Edits to a minibinder against a papain-like cysteine peptidase

The target was a papain-like cysteine peptidase from Bacillales, possibly a single domain of that protein.

Target sequence: MSLAEIKGKYDAIFSLGDLCLAALQLRKNNLRPFAGPLDWMSSPSLSDVNRLLRNRFTGFMDLPNLKPTGYSTGVDTKEQFLVVHDTAYNIVSSHDFKADQNSFEKLSTYPDVRKKLDRRIKRFLEMANKGKRILFIRTEGSLSEVSELESVLSQLVKNDFNILVVNHTNVNELIEKEWPIERVHVVELPNKEKWQENDHYWREIFDGISNK

Starting binder: SSSEEALNRELLKRLRRARREFRKTNKEYAKFLRKNPGFLDDDDDSSSKSSKKSSSKKALEEFTKVVKKFYESLRNYRQALALYDAFQKGELRF

Folding the sequences together gives this model.
């Protein structure tokens, strides 16, 4: 499948992780009018994201499964976040829980965080059910994980969709890959300085893509 | 043993250094978000506001720098912690 096949208009474009790089690039390219539920999370395992999607986000970020991990206890805690791990899905929140309002013993702002996340999940699921054409973007994924992702999204998304996978490897330029998976479009981008030196490749990828 | 004690000290030193760097980047990231309220809001639509678009470009560049350092230091900290935990459990192989 080639990049030409993902051109056109989409009712929504969602990042599926693994970090916030895809959401940031969507924003830089004016393709992100609202936040998705995974935009600002760390989701290192696409297998766990596949399970999350299969479960329609059931149990995601539920309070009993949240484990605050270490951050430096310091004099100036108001300038820090707690790193909070969802142990059920292996997904990490790094900026939802300010250290001056929360502790390892009590995530006092959880109701506000839950409300915002629920709104994002609801919108994601509504677009999956009603959107005529959806684009999903994942950074980092293996052939087997992406094959499972396509299968899971085929069960979740009512209408048409495409999956763009962007793997960062030791290549020196944008390389299109042929994977034998329907609806899946794979590119490799240079891993060197992937946060700061790939903007022109992302612009090339997004050329001809619009969200209205 | 003395070799185990030396390894414990070295792994703990690496863990403390990684945690110290993570504390620094975490602070810079939180400071950015305090100075840019609403940067991560779900109603963010920078494409429809040209004056915000100019501010958004500068803010996006700053965010990229701080979030890169934040994720790099977080990864290093989690790796150092995992290594130290594996050593404590006798699961580490060299």
């Amino acid at each position: 499948m080639s990049l030409a096949e993902i051109k056109g208009k989409y009712d929504a474009i969602f990042s599926l992780g693994d970090l916030c790089l895809a959401a940031l690039q969507l924003r830089k390219n004016n393709l992100r009018p609202f936040a998705g539920p995974l935009d600002w999370m760390s989701s290192p395992s696409l297998s766990d994201v596949n399970r999350l999607l299969r479960n329609r986000f059931t149990g995601f970020m539920d309070l009993p499964n949240l484990k605050p991990t270490g951050y430096s206890t310091g004099v100036d805690t108001k300038e820090q976040f707690l790193v909070v791990h969802d142990t059920a899905y292996n997904i990490v929140s790094s900026h939802d829980f300010k250290a001056d309002q929360n502790s390892f013993e009590k995530l006092s702002t959880y109701p506000d965080v839950r409300k915002k996340l629920d709104r994002r999940i609801k919108r994601f699921l509504e677009m999956a059910n009603k959107g005529k054409r959806i684009l999903f973007i994942r950074t980092e994924g293996s052939l087997s994980e992406v094959s499972e992702l396509e299968s899971v999204l085929s069960q979740l998304v009512k209408n048409d969709f495409n999956i763009l996978v962007v793997n960062h490897t030791n290549v020196n330029e944008l390389i299109e890959k042929e994977w034998p998976i329907e609806r899946v479009h794979v590119v490799e981008l240079p891993n060197k300085e992937k946060w700061q030196e790939n903007d022109h490749y992302w612009r090339e990828i997004f050329d001809g893509i619009s969200n209205k | 043993s003395s070799s185990e004690e030396a390894l414990n000290r070295e792994l703990l030193k690496r863990l403390r250094r990684a945690r110290r760097e993570f504390r620094k980047t975490n602070k810079e990231y939180a400071k950015f978000l305090r100075k840019n309220p609403g940067f991560l809001d779900d109603d963010d639509d920078s494409s429809s506001k040209s004056s915000k678009k100019s501010s958004s470009k500068k803010a996006l560049e700053e965010f990229t720098k701080v979030v890169k350092k934040f994720y790099e230091s977080l990864r290093n900290y989690r790796q150092a912690l995992a290594l130290y935990d594996a050593f404590q459990k006798g699961e580490l192989r060299f």

All structures were computed models of the complex, and all binding outcomes were predictions drawn from them, not measurements.

Round 1. R34K/L74E reduced predicted binding relative to the starting design. In the binder's first helix, R34 had formed a salt bridge with target E79, whereas lysine only rested against it. In the third helix, L74 had packed against target V83, which glutamate hardly reached. Either the lost ion pair or the charge placed near a nonpolar side chain could have been responsible.

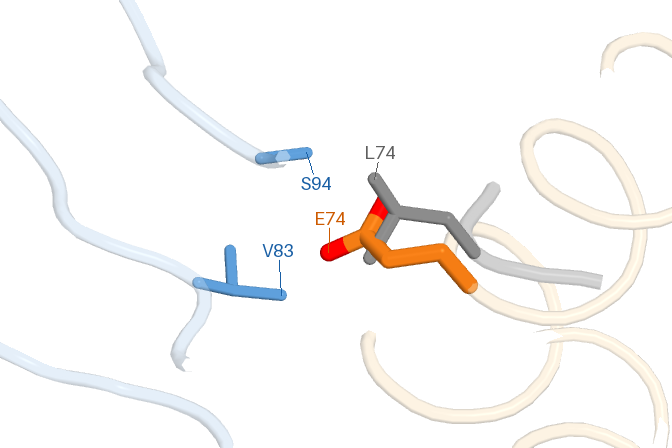
L74E near target V83 and S94, with the old side chain in gray, the new one in orange and target residues in blue. In every panel, a dashed line is a polar contact in that particular model; some don't hold up in repeat predictions, and the text doesn't count them.

Round 2. D44Y/L60N/T64F came out far behind the starting design in the prediction, and no reliable complex was obtained. Binder loop residue D44 had made no consistent contact, while in the third helix L60 had lain against target R27 and K28, and T64 against target W195. Asparagine may have offered too little nonpolar surface, or phenylalanine too much bulk.

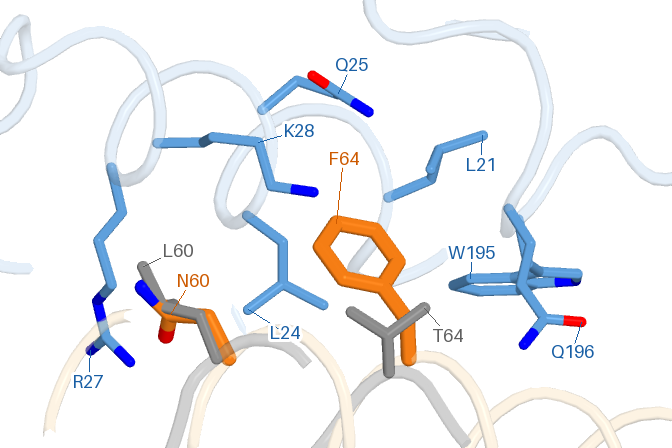
T64F and L60N near target L24, R27, K28 and W195.

Round 3. With R23M/L33M, predicted binding was essentially unchanged, and the starting design remained the current lead. Both edits lay in the first helix. R23 had only grazed target S72, T73 and Q80, whereas methionine packed against target Y71 and hydrogen-bonded to Q80 through its backbone. M33 met target F81 as leucine had, consistent with one flexible nonpolar side chain standing in for another.

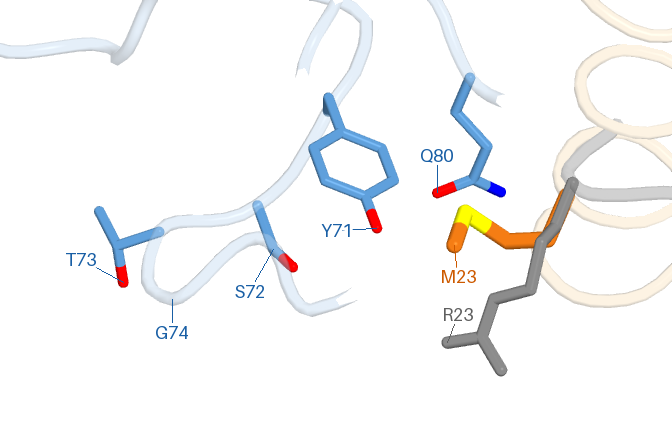
R23M near target Y71, S72, T73 and Q80.

Round 4. L40I/S55Q/T64I was more likely to bind, by the model, and became the current lead. In the binder's loop, I40 kept leucine's packing against target W40 and H95, while its backbone hydrogen bond moved from target R120 to W40. I64 retained the contact with target W195 and, lacking threonine's hydroxyl, plausibly suited that ring better. Position 55, in the second helix, had no stable contact before or after. Binder R34 also gained a hydrogen bond to the backbone of target K78, and binder D42 a salt bridge with target R32. No single edit could be credited.

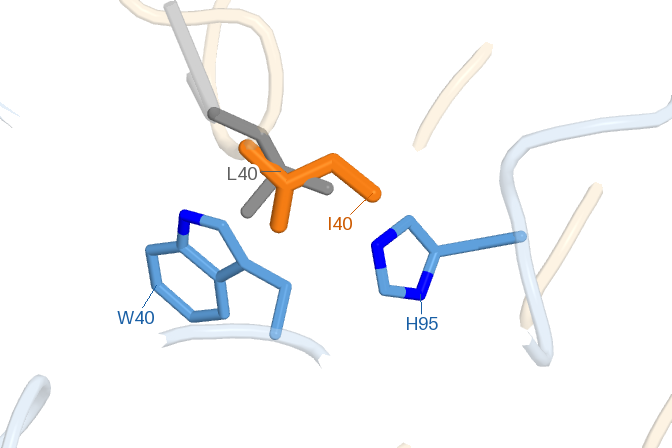
L40I near target W40 and H95.

Round 5. The predicted effect of the loop edits I40A/D42F was strongly negative. Alanine gave up isoleucine's contacts with target W40 and scarcely reached H95. D42 had formed salt bridges with target R27, R32 and R120, which phenylalanine replaced with packing against R27 and W40. The loop probably suffered from losing nonpolar bulk, negative charge or both.

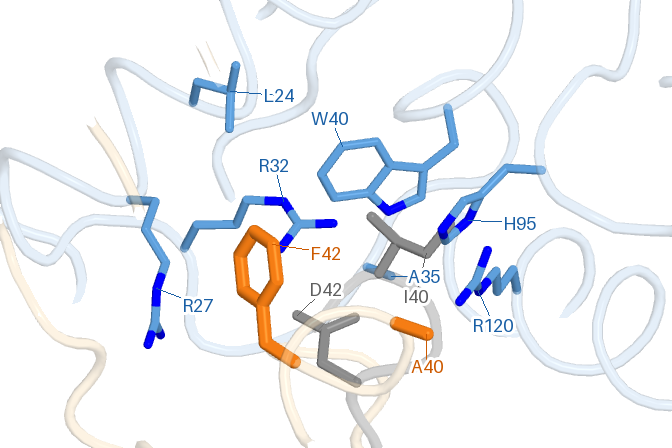
D42F and I40A near target R27, R32, W40, H95 and R120.

Round 6. D42E/S46Y was expected to hurt binding. Glutamate preserved the loop's salt bridges with target R27 and R32 but not with R120, and neither residue at binder position 46 engaged the target consistently. Hydrogen bonds from binder R34 to target K78 and binder K68 to target Q196 also disappeared. The longer acid may have fitted the arginine cluster less well, although an indirect effect of the tyrosine was not excluded.

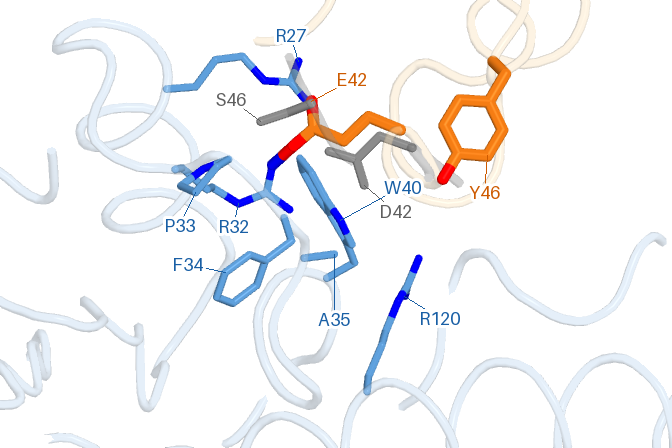
D42E and S46Y near target R27, R32 and R120.

Round 7. I40V/S46H/F63P was much less likely to bind, by the model, which found no dependable placement for it. Valine shortened the binder side chain facing target W40 and H95, and S46 had held no lasting contact. Binder F63 had packed against target L24 and W40. Proline removed that ring and tends to break helices, making it a plausible cause, though an unproven one.

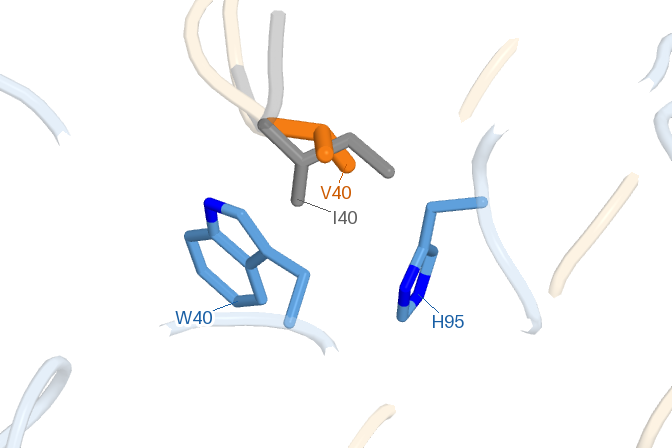
I40V near target W40 and H95.

Round 8. Predicted binding was sharply reduced by R19I/I40W/D44F, and the binder's position became uncertain. R19, in the first helix, had only brushed target Y71. In the loop, tryptophan may have been too large for isoleucine's site against target W40 and H95. Phenylalanine also removed the charge of D44, which in the current lead formed a salt bridge with target R123.

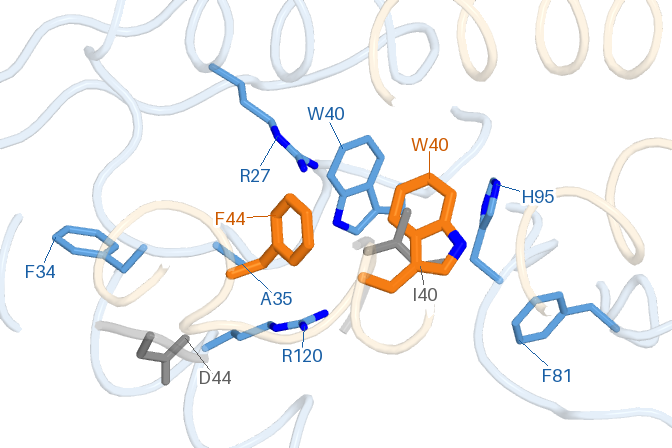
I40W and D44F near target F34, W40, H95 and R120.

Round 9. L60F/Y71W came out behind the current lead in the prediction. Both third-helix edits broadened contact. F60 reached target K28 as well as R27, and W71 added target M41, S42 and S94 to tyrosine's partners, L19 and W195. Elsewhere, binder I64 gained target Q196, but binder Y29 lost H95 and binder R34 lost K78. The larger rings may have shifted the first helix, offsetting the added packing.

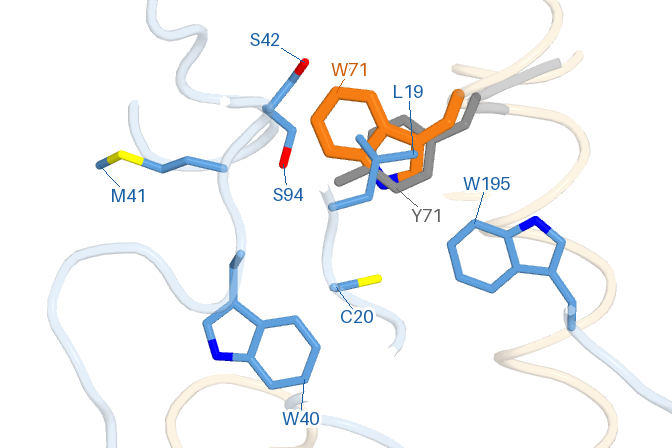
Y71W near target L19, M41, S42, S94 and W195.

Round 10. D44A/I64F had a large negative effect on predicted binding. Alanine lost the loop's salt bridge with target R123 and lay only loosely near P33 and F34. F64 touched target L24 and K28 in addition to W195, but binder V67 lost target C20 and binder R34 lost K78. The ring may have crowded the third helix, although here, as in round 2, D44 was replaced at the same time.

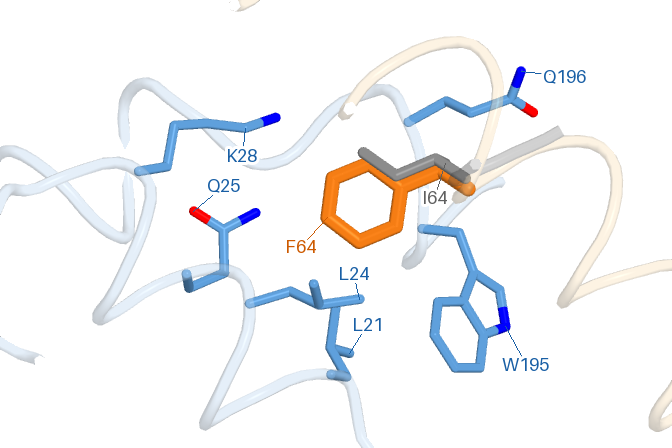
I64F near target L24, K28 and W195.

Round 11. By the model, K49E/V67F was far less likely to bind, and it yielded no trustworthy pose. K49, in the second helix, had no regular target partner, while V67, in the third, had sat against target C20 and W195. Phenylalanine may not have fitted there, though the charge reversal could also have disturbed the binder near its acidic loop.

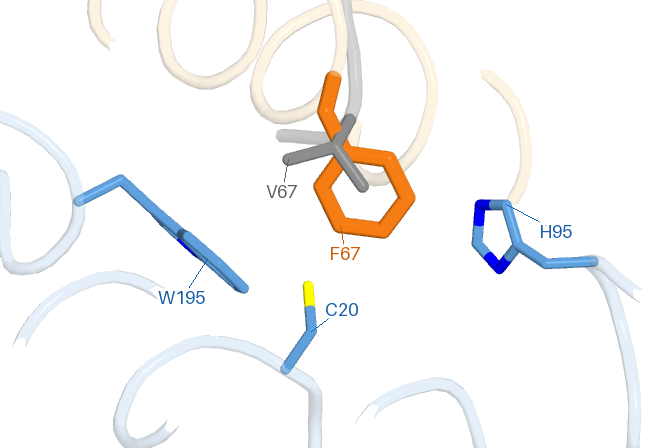
V67F near target C20, H95 and W195.

Round 12. D41E/D44M was expected to hurt binding greatly, with no well-defined complex emerging. These binder loop aspartates had formed salt bridges with target K116 and R123, respectively. Glutamate kept the charge but lengthened its reach, while methionine removed it. Together with rounds 8 and 10, this suggested that the basic patch favored an acid at position 44.

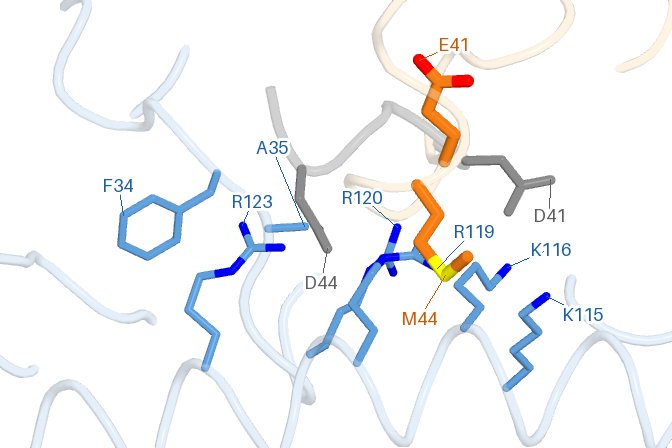
D44M and D41E near target K116, R119, R120 and R123, with the variant laid onto the earlier design's pose.

Round 13. D41E/F70L/L74F fell well behind in the prediction and could not be positioned reliably. The loop residue paired with target K116 was again lengthened. In the third helix, F70 had packed against target S94, and L74 had lightly touched V83 and S94. The recurrence of D41E cast suspicion on it, but moving the aromatic bulk along the helix may also have spoiled the fit.

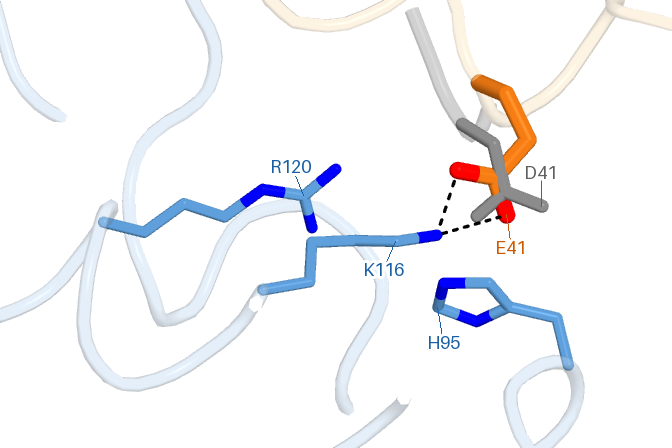
D41E near target H95, K116 and R120.

Round 14. R34K/I40L/L60T greatly reduced predicted binding and left the pose unresolved. Despite lying near the like charge of target K98, binder R34 had bonded to the K78 backbone and paired with target E79 and D100, a network that lysine would probably struggle to reproduce. Threonine offered target R27 less nonpolar surface than leucine had. I40L restored the starting residue against target W40 and H95, so it seemed unlikely to explain the whole decline.

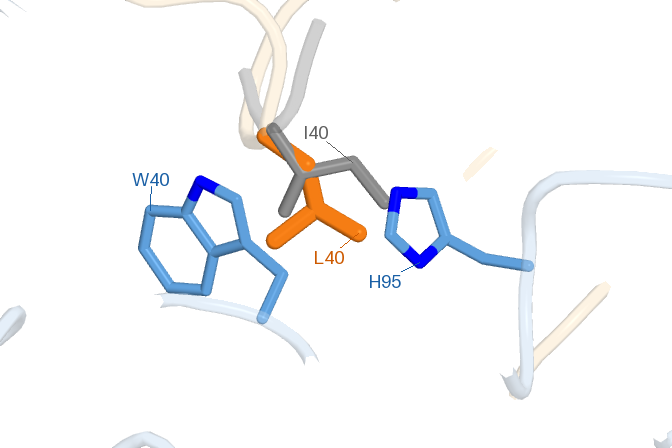
I40L near target W40 and H95.

Round 15. The predicted effect of S46T/L60I was negative. Binder loop position 46 still had no consistent partner. I60 touched target K28 as well as R27, and binder F39 gained target L24, but binder A30, R34 and V67 lost contacts with target Q80, K78 and C20, respectively. Isoleucine's branching close to the backbone may have altered how the third helix sat, though the contacts gave no clear explanation.

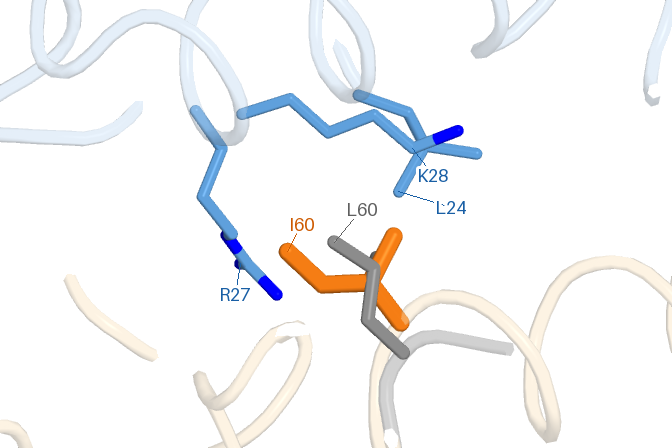
L60I near target L24, R27 and K28.

Round 16. Y29I/V67I improved predicted binding, and this variant became the current lead. In the first helix, I29 kept tyrosine's packing against target F81 and H95. In the third, I67 retained target W195 and exchanged C20 for H95. Compact nonpolar side chains may have fitted better around that histidine, although the edits were not tested separately. Binder F39 shifted its packing from target R27 to L24 and W40, and the backbone of binder D41 gained a hydrogen bond to target R120. The bond from binder R34 to target K78 and the salt bridge from binder D42 to target R27 were lost, so neither appeared essential.

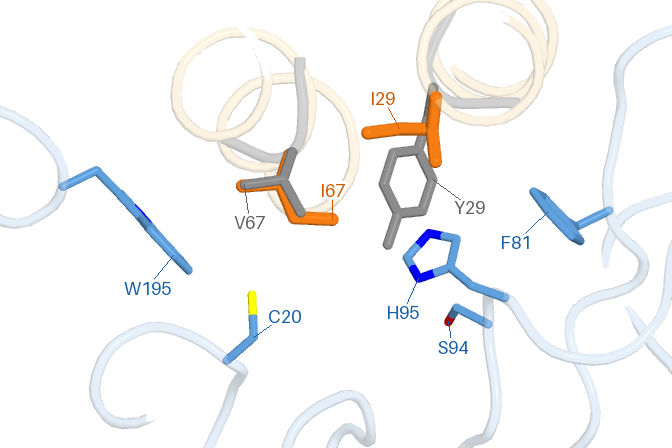
Y29I and V67I near target C20, F81, H95 and W195.

Round 17. R16E/R23E/K27R came out about level in the prediction and was not carried forward. Along the binder's first helix, position 16 still lacked a stable contact, E23 lay against target V75 as arginine had, and R27 added target Q80 to lysine's contact with E79. Binder Y71 gained target C20, while the loop lost contacts with target R32, A35 and R120. Charge at positions 16 and 23 seemed to matter little, unless opposing effects cancelled.

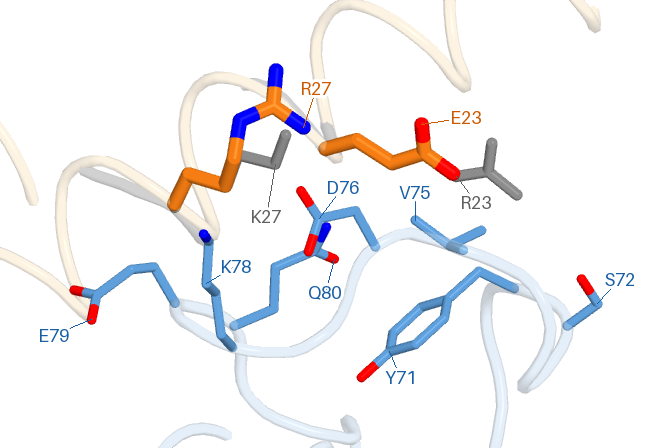
R23E and K27R near target V75, E79 and Q80.

Round 18. D43R/D44Y made binding much less likely, by the model. Binder D43 had formed salt bridges with target R119 and R120 and a backbone hydrogen bond with A35, while D44 had paired with target R123. Both replacements barely reached the target. Despite a few new contacts elsewhere, binder F39 lost target L24 and W40, and binder I40 lost H95. Removing the acids and adding a positive charge near the target's arginines probably displaced the loop.

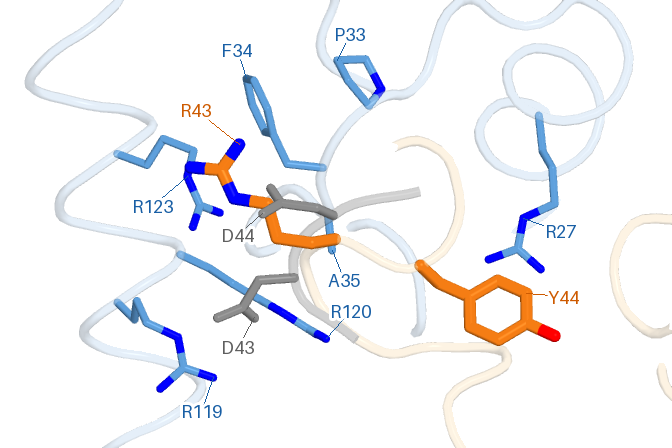
D43R and D44Y near target A35, R119, R120 and R123.

The best design overall was that of round 16, carrying Y29I/L40I/S55Q/T64I/V67I. It came out far ahead of the starting design in the prediction, and its interface was modelled with confidence.

Final binder: SSSEEALNRELLKRLRRARREFRKTNKEIAKFLRKNPGFIDDDDDSSSKSSKKSQSKKALEEFIKVIKKFYESLRNYRQALALYDAFQKGELRF

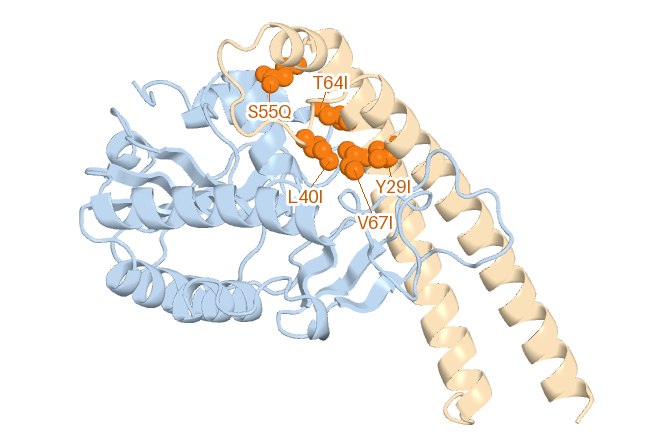
The whole final complex, with the target in pale blue, the binder in pale orange and side chains differing from the start as orange spheres.

The predictions favored medium-sized nonpolar side chains against the target's aromatic surface: binder I29 on F81 and H95, I40 on W40 and H95, I64 on W195, and I67 on H95 and W195. Binder F39 and F63 covered target L24 and W40, F70 met S94 and H95, Y71 met L19 and W195, and L60 lay along R27 and K28.

They also favored an aspartate-rich binder loop facing the target's basic residues. In the final model, D41 paired with target K116, D43 with R119 and R120, D44 with R123, and D45 with R27 and R32. Positive residues suited the acidic sites, with binder R34 meeting target E79 and binder K68 meeting E193.

Because edits were always combined, the cautions were inferences. The predictions disfavored variants that removed or lengthened loop aspartates, put large rings at binder positions 40, 64 or 67, shrank I40, replaced R34 or L60, or placed proline in the third helix. Overall, they favored modest nonpolar refinements that preserved the loop's negative charge over bulkier residues that merely touched more of the target.